Side-chain edits in a minibinder against a Hymenobacter protein

The target was the Immunity protein 35 domain-containing protein from Hymenobacter.

Target sequence: MLTKQEARRVAQTALAVIQEMPGNADLGLVLIGPLATESDLAWVFPFNTSEYVQTGNVGAMAVGVGPILVNRATGVPFVAPPMPLEHLLAQYAASNGEPYNWF

Starting binder sequence: MLIELDFEDYHFEFKSQKSTDFLGNEWLAIAVGVKRINGDPDDTLYLLLFIDMNTGDLYIEDDNHLYPDSTIELTEEERDFVVDTAYELLEQQ

Computed backbone of the complex, before any changes:
């Protein structure tokens, strides 16, 4: 199983890929601090714009992004859409942590 | 869409966006920032609301995991204001 630090490195790599996607070039995406939520199947890493993280201004927030999940067994990342966390984790578990919509 | 409103002692900022989960459910995601009108601007309470756009069911979560402990605690009336505003945003969709 991946440690939190191993999973965070995977999440950083996934974030760099997300940053290069069309429509994201101007956002400046960062993981939100050292915090990660542990769940049964995944580490959950919230992220947003660096401006939002630095300033706290809601106007700078990207509301259309969800967290990065990193499967604890496989290390495969998954970028979630914004949705309630409980629903996200239930849907992720129903798929057995198998990736559906990477990047 | 960003909107700003004052209610009682607080300034509220709301920003919303639609999303679709991988089961096809549509959500209105609403970020809310709350700060005292005459207080420390760095003391901010953050809320994240989701409304299931088909059922109208509301979920409120993730109140400050990004930031230091805020001293702001909303009353029932202030929470009702946030919820009412969230549904007004849904109606504008």

All structures and effects described here were computed rather than measured, and may not reflect real binding.

1. K15W with Y46H was predicted to favor binding. Binder K15 had hydrogen-bonded to the backbone of target G59 and M61. Tryptophan gave up those bonds and lay against target V58, M61 and V63. Binder H46 lost the tyrosine's contact with V58 but kept its other contacts and added a hydrogen bond to target Y52. Neither edit could be credited alone, and both entered the current lead.

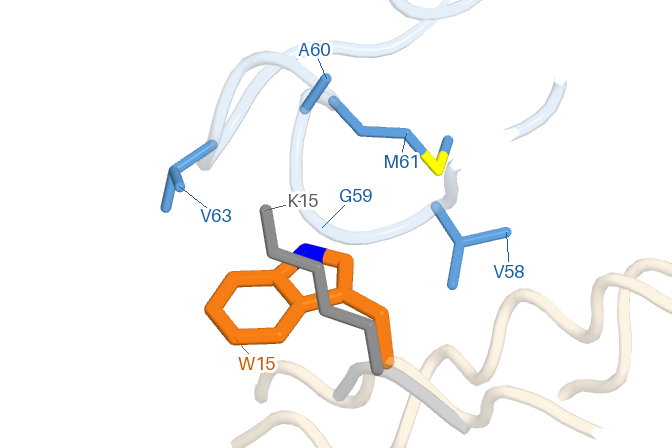
K15W beside target V58, G59, M61 and V63, with the old side chain gray, the new one orange and target residues blue. Each close-up shows one of several predicted models, with close polar atoms joined by dashes; only those that persist from model to model count as bonds in the text.

2. The F22L variant was a stronger predicted binder than the current lead. In this binder loop, phenylalanine had touched target F78, P81 and W102. Leucine kept F78 and P81, traded W102 for L88 and Q91, and retained the backbone hydrogen bond to Q91. A branched aliphatic chain may have fitted this largely hydrophobic site better than a flat ring. The edit was carried forward.

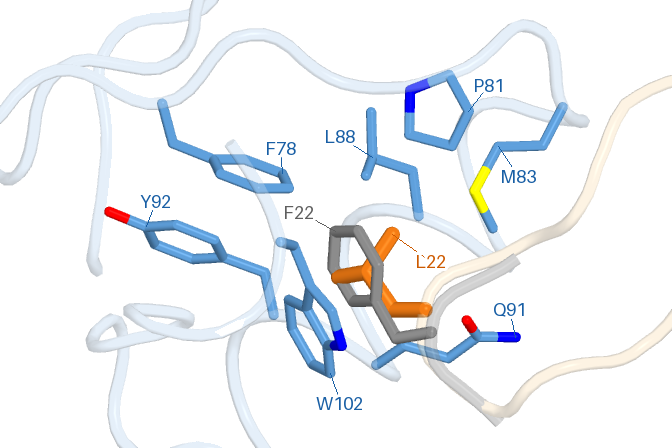
F22L among target F78, P81, L88, Q91 and W102.

3. Swapping in D21Y and F50Y left a far weaker predicted binder. Binder D21 had rested against target M83 and hydrogen-bonded to Q91, whereas tyrosine met target V79 and P81 in a shifted pose. Binder Y50 still covered target P82, M83 and P84. Loss of the aspartate's anchor was a plausible cause, though the added hydroxyl at position 50 could also have contributed. The pair was discarded.

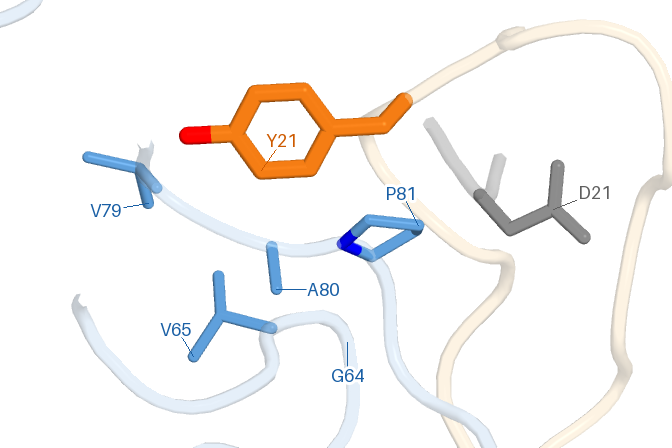
D21Y near target V79, A80 and P81, with the old binder laid onto the new pose.

4. With E13R and F14H, predicted binding worsened. Both positions, on the binder's second strand, had only grazed the target around V58. Arginine brushed target N57, and histidine made no lasting contact. Such faint contacts did not explain the decline, and the current lead stood.

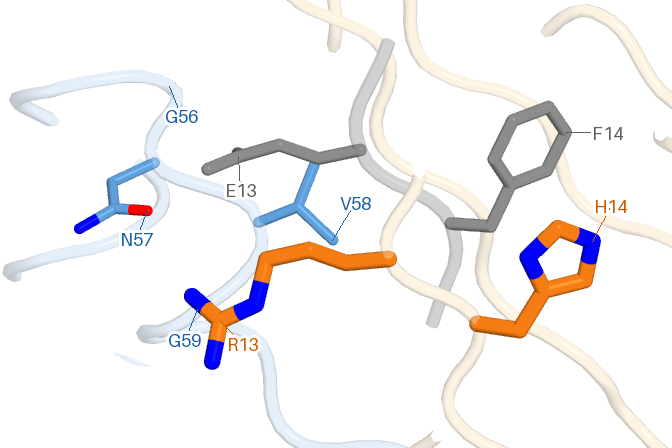
E13R and F14H near target G56, N57, V58 and G59.

5. The F50V variant's predicted engagement with the target faded sharply, and no reliable pose emerged. From the binder's fourth strand, F50 had covered target P82, M83 and P84. Aromatic rings sit well against prolines, and valine was probably too short to span this stretch. Phenylalanine stayed.

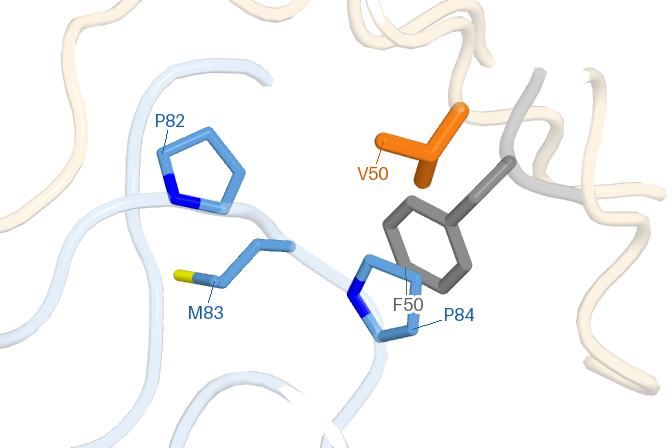
F50V beside target P82, M83 and P84.

6. F14V with F50A was predicted to be highly unfavorable. Again the binder could not be placed with confidence. Binder F14 had scarcely reached target V58, so removing the ring over target P82 to P84 was the likelier cause, in keeping with trial 5. Neither edit was kept.

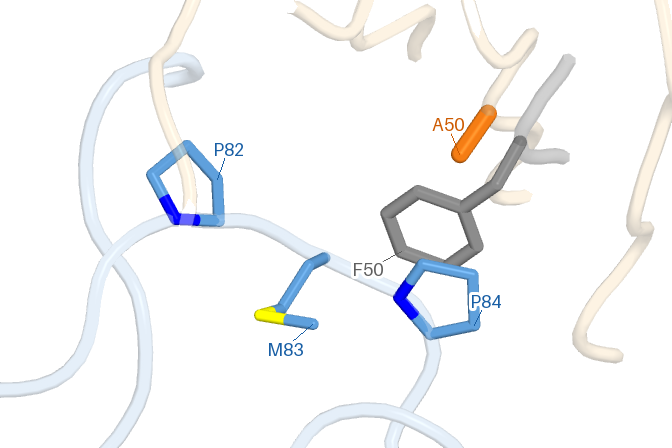
F50A beside target P82, M83 and P84.

7. The variant carrying W27G, V32Y, F50L and D63W was a much weaker predicted binder than the current lead. Binder W27 had lain against target P84 and H87, F50 had covered the adjoining prolines, D63 had hydrogen-bonded to target Y52, and V32 had just brushed target V58. With no dependable pose and several contacts disturbed at once, blame could not be assigned. All four edits were dropped.

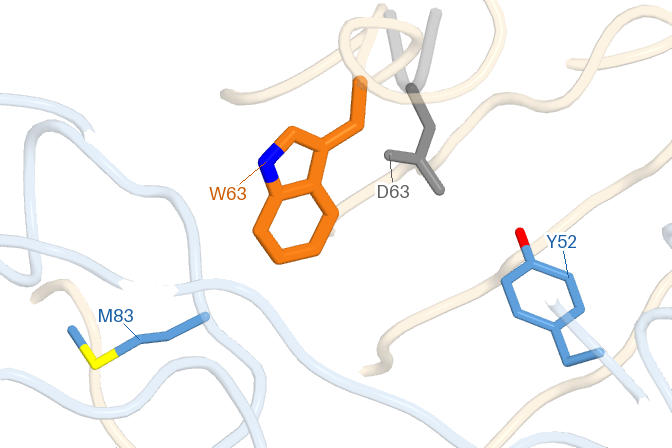
D63W near target Y52 and M83, with the variant laid onto the earlier design's pose.

8. Introducing L2Y, E13Q, W15K and H65R gave a stronger predicted binder. Binder Q13 hydrogen-bonded to target N57 and the backbone of V58, where glutamate had barely made contact. An amide can donate hydrogen bonds as well as accept them, which may have helped. The restored K15 regained its bonds to the backbone of target G59 and M61. Binder R65 rested against target L35, whereas histidine had only grazed I32, and Y2 kept the leucine's contact with G59. The four edits, not separable here, passed into the current lead.

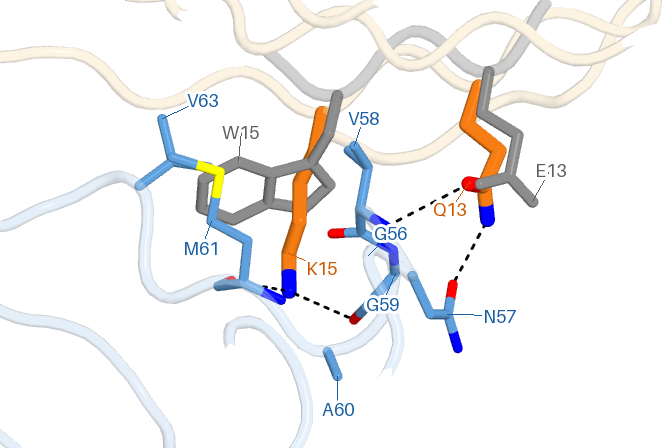
W15K and E13Q beside target N57, V58, G59, M61 and V63.

9. With Q17M and Y59H, predicted binding held about level. Binder M17 lay against target V63 and G64 as glutamine had, suggesting that length mattered more there than polarity. Binder H59 kept target P84 but lost H87. Opposing effects could not be excluded, and the current lead was retained.

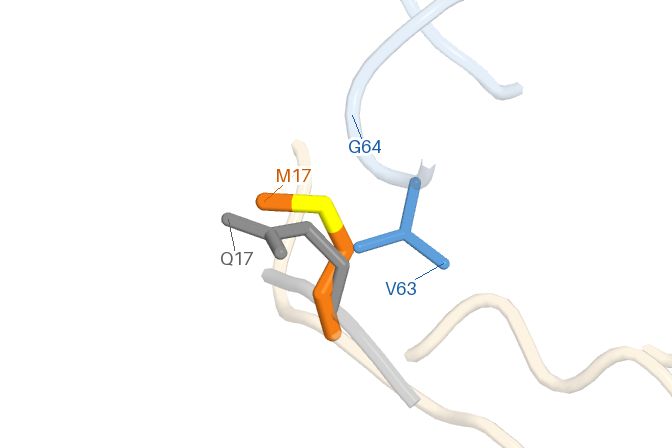
Q17M beside target V63 and G64.

10. With K15F and L22V, engagement with the target likely faded in the prediction. Binder F15 covered target V58, M61 and V63 but could not make the lysine's hydrogen bonds. The shorter V22 lost target F78, P81 and Q91 and touched Y100 instead. Since an aromatic residue at position 15 had been part of an earlier gain, the valine was perhaps the greater liability. Both edits were set aside.

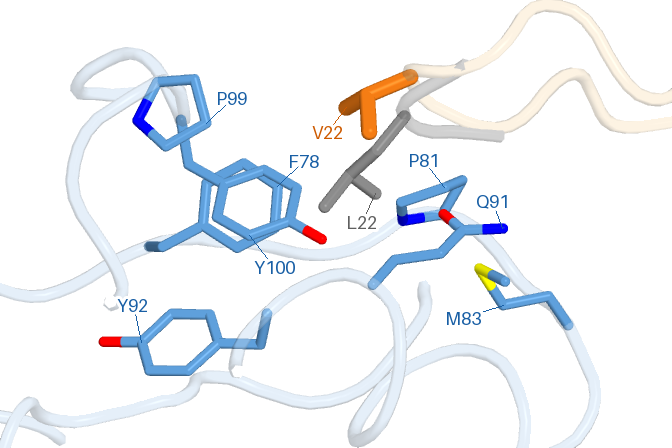
L22V near target F78, P81, Q91 and Y100.

11. Y2L, N25Y, R65E and L66Y together were predicted to be unfavorable. Binder E65 barely reached target L35, against which the longer arginine had rested, and Y25 lost the asparagine's faint contact with target Q91. Binder Y66 still met target I32 and L35, while L2 touched V58 as well as G59. Nearby, binder Y67 lost its hydrogen bond to the backbone of target G56. No single cause stood out, and none of the edits was kept.

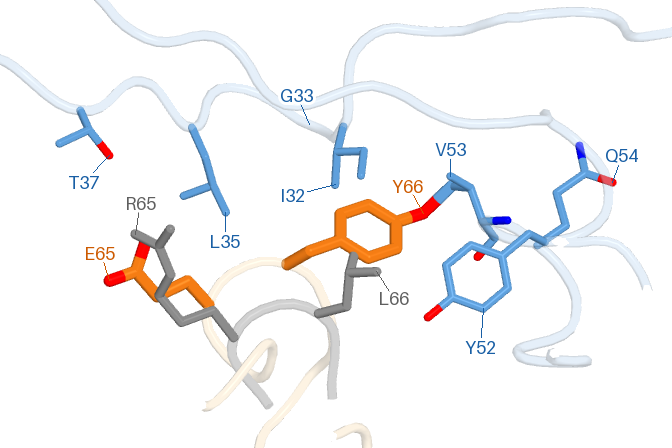
L66Y and R65E near target I32, L35, Y52 and V53.

12. The N25W variant, set against the current lead, was a weaker predicted binder. Asparagine, on the binder's third strand, had skimmed target Q91. Tryptophan found no stable partner, and binder A29 lost contact with target P82. As with tyrosine in trial 11, a large ring here appeared to add bulk without adding interface. Asparagine stayed.

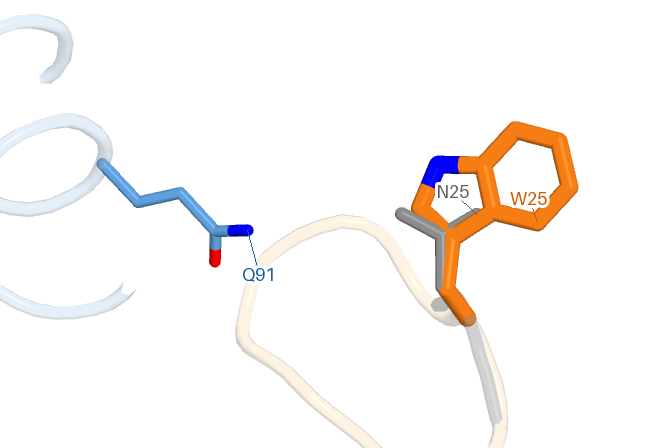
N25W near target Q91.

13. Swapping in T20Y left an about equally good predicted binder. Both threonine and tyrosine only grazed target P81. Side chains alternate between the faces of a strand, so this one probably pointed away from the surface engaged by binder S19 and D21. The edit was not adopted.

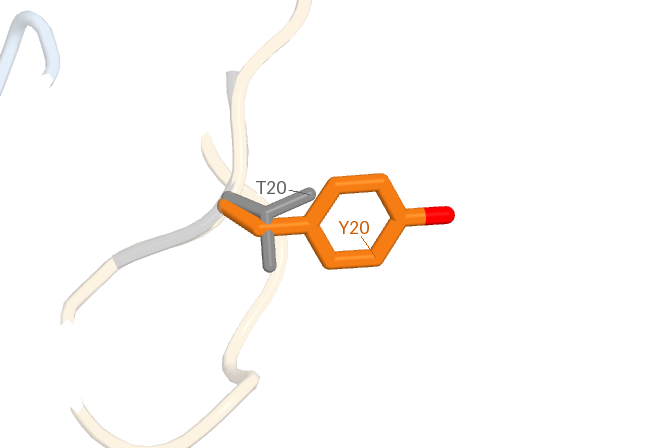
T20Y, with no target residue close enough to be drawn.

14. With D21N and A29S, predicted binding worsened. Binder N21 lost target M83 and the hydrogen bond to Q91, and merely brushed W102. Binder S29 loosened the alanine's contact with target P82. Binder S19 also lost its bond to the P82 backbone, and L22 left target F78 and P81. Together with trial 3, this suggested that aspartate helped position the neighboring loop, although neither trial changed it alone. The pair was discarded.

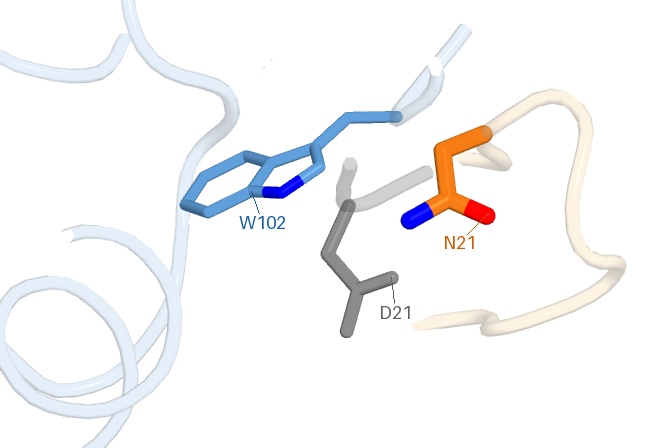
D21N near target W102, with the old binder laid onto the new pose.

15. The E61Y variant's predicted engagement remained roughly steady. Glutamate, on the binder's fifth strand, had touched target P84 and hydrogen-bonded to the backbone of L85. Tyrosine kept P84 and bonded to target E86 instead. One polar contact seemed to compensate for the other, and the current lead was unchanged.

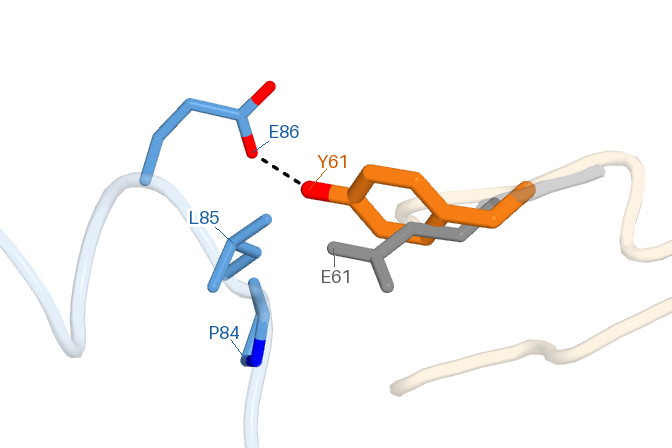
E61Y beside target P84, L85 and E86.

16. A31G with L66V had little predicted effect. Glycine weakened the contact that binder A31 had made with target M61, and binder V66 touched target Y52 in place of I32 and L35. Binder Y67 lost its hydrogen bonds to the backbone of target Y52 and G56, so this edge of the interface appeared tolerant of rearrangement. Neither edit was carried forward.

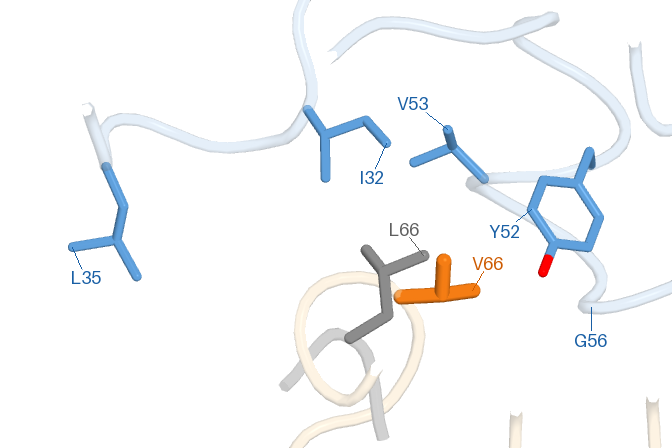
L66V near target I32, L35 and Y52.

17. The F50L variant was a weaker predicted binder than the current lead. Leucine still touched target P82, M83 and P84, and the loss was milder than with valine. Hydrophobic reach apparently preserved the pose, while the broad aromatic face probably gave a closer fit. Phenylalanine was retained.

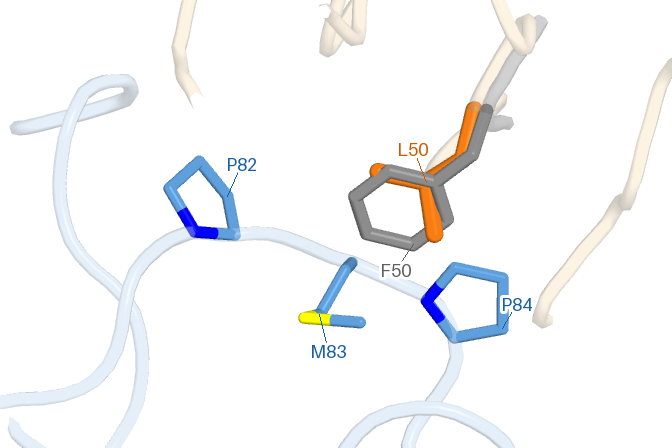
F50L beside target P82, M83 and P84.

18. Introducing S16I, L22P, I30V and Y59F left a far weaker predicted binder. Binder P22 kept target P81 and reached Y100 but lost F78 and Q91, including the backbone hydrogen bond, and neighboring binder D21 also lost packing against Q91. Binder F59 kept target P84 and H87, while positions 16 and 30 had little or no target contact before or after. Proline, which restricts the backbone and lacks an amide hydrogen, was the likeliest cause, though it was not tested alone. The edits were dropped.

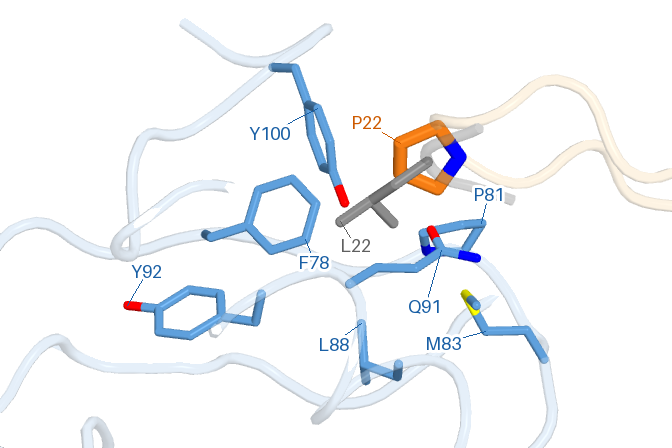
L22P near target F78, P81, Q91 and Y100.

The best design overall came from trial 8 and was predicted to bind far better than the start, with a confidently modelled interface. It carried L2Y, E13Q, F22L, Y46H and H65R, with lysine restored at position 15.

Final binder sequence: MYIELDFEDYHFQFKSQKSTDLLGNEWLAIAVGVKRINGDPDDTLHLLLFIDMNTGDLYIEDDNRLYPDSTIELTEEERDFVVDTAYELLEQQ

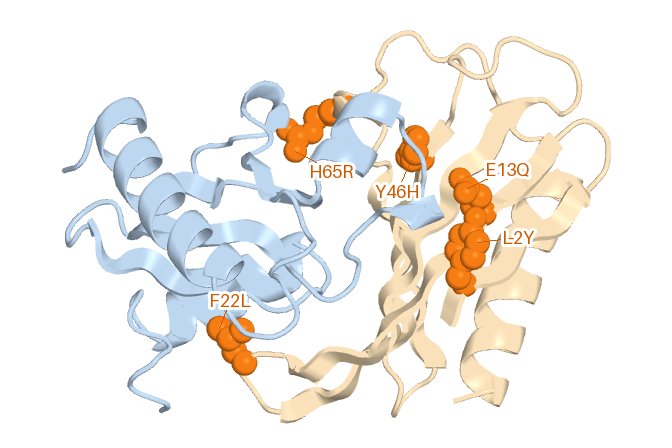
The whole final complex, with the target pale blue, the binder pale orange and side chains that differ from the start as orange spheres.

The predictions favored a binder that covered target P82, M83 and P84 with phenylalanine at position 50, supported by binder W27 and Y59 against target P84 and H87. Beside this patch, they favored aspartate at binder position 21, hydrogen-bonded to target Q91, and leucine at 22, against target F78 and P81. Along the target stretch from Y52 to M61, the best design relied on hydrogen bonds from binder Q13, K15 and H46, many to exposed backbone, while R65 reached target L35. Those residues arrived in groups, so their individual value was less certain.

Binder positions 17, 20, 31, 59, 61 and 66 tolerated some substitutions without a predicted gain. The predictions argued most clearly against smaller side chains at binder position 50 and a bulky ring at 25. On the evidence of combined edits, they also disfavored replacing D21 or putting valine or proline at 22.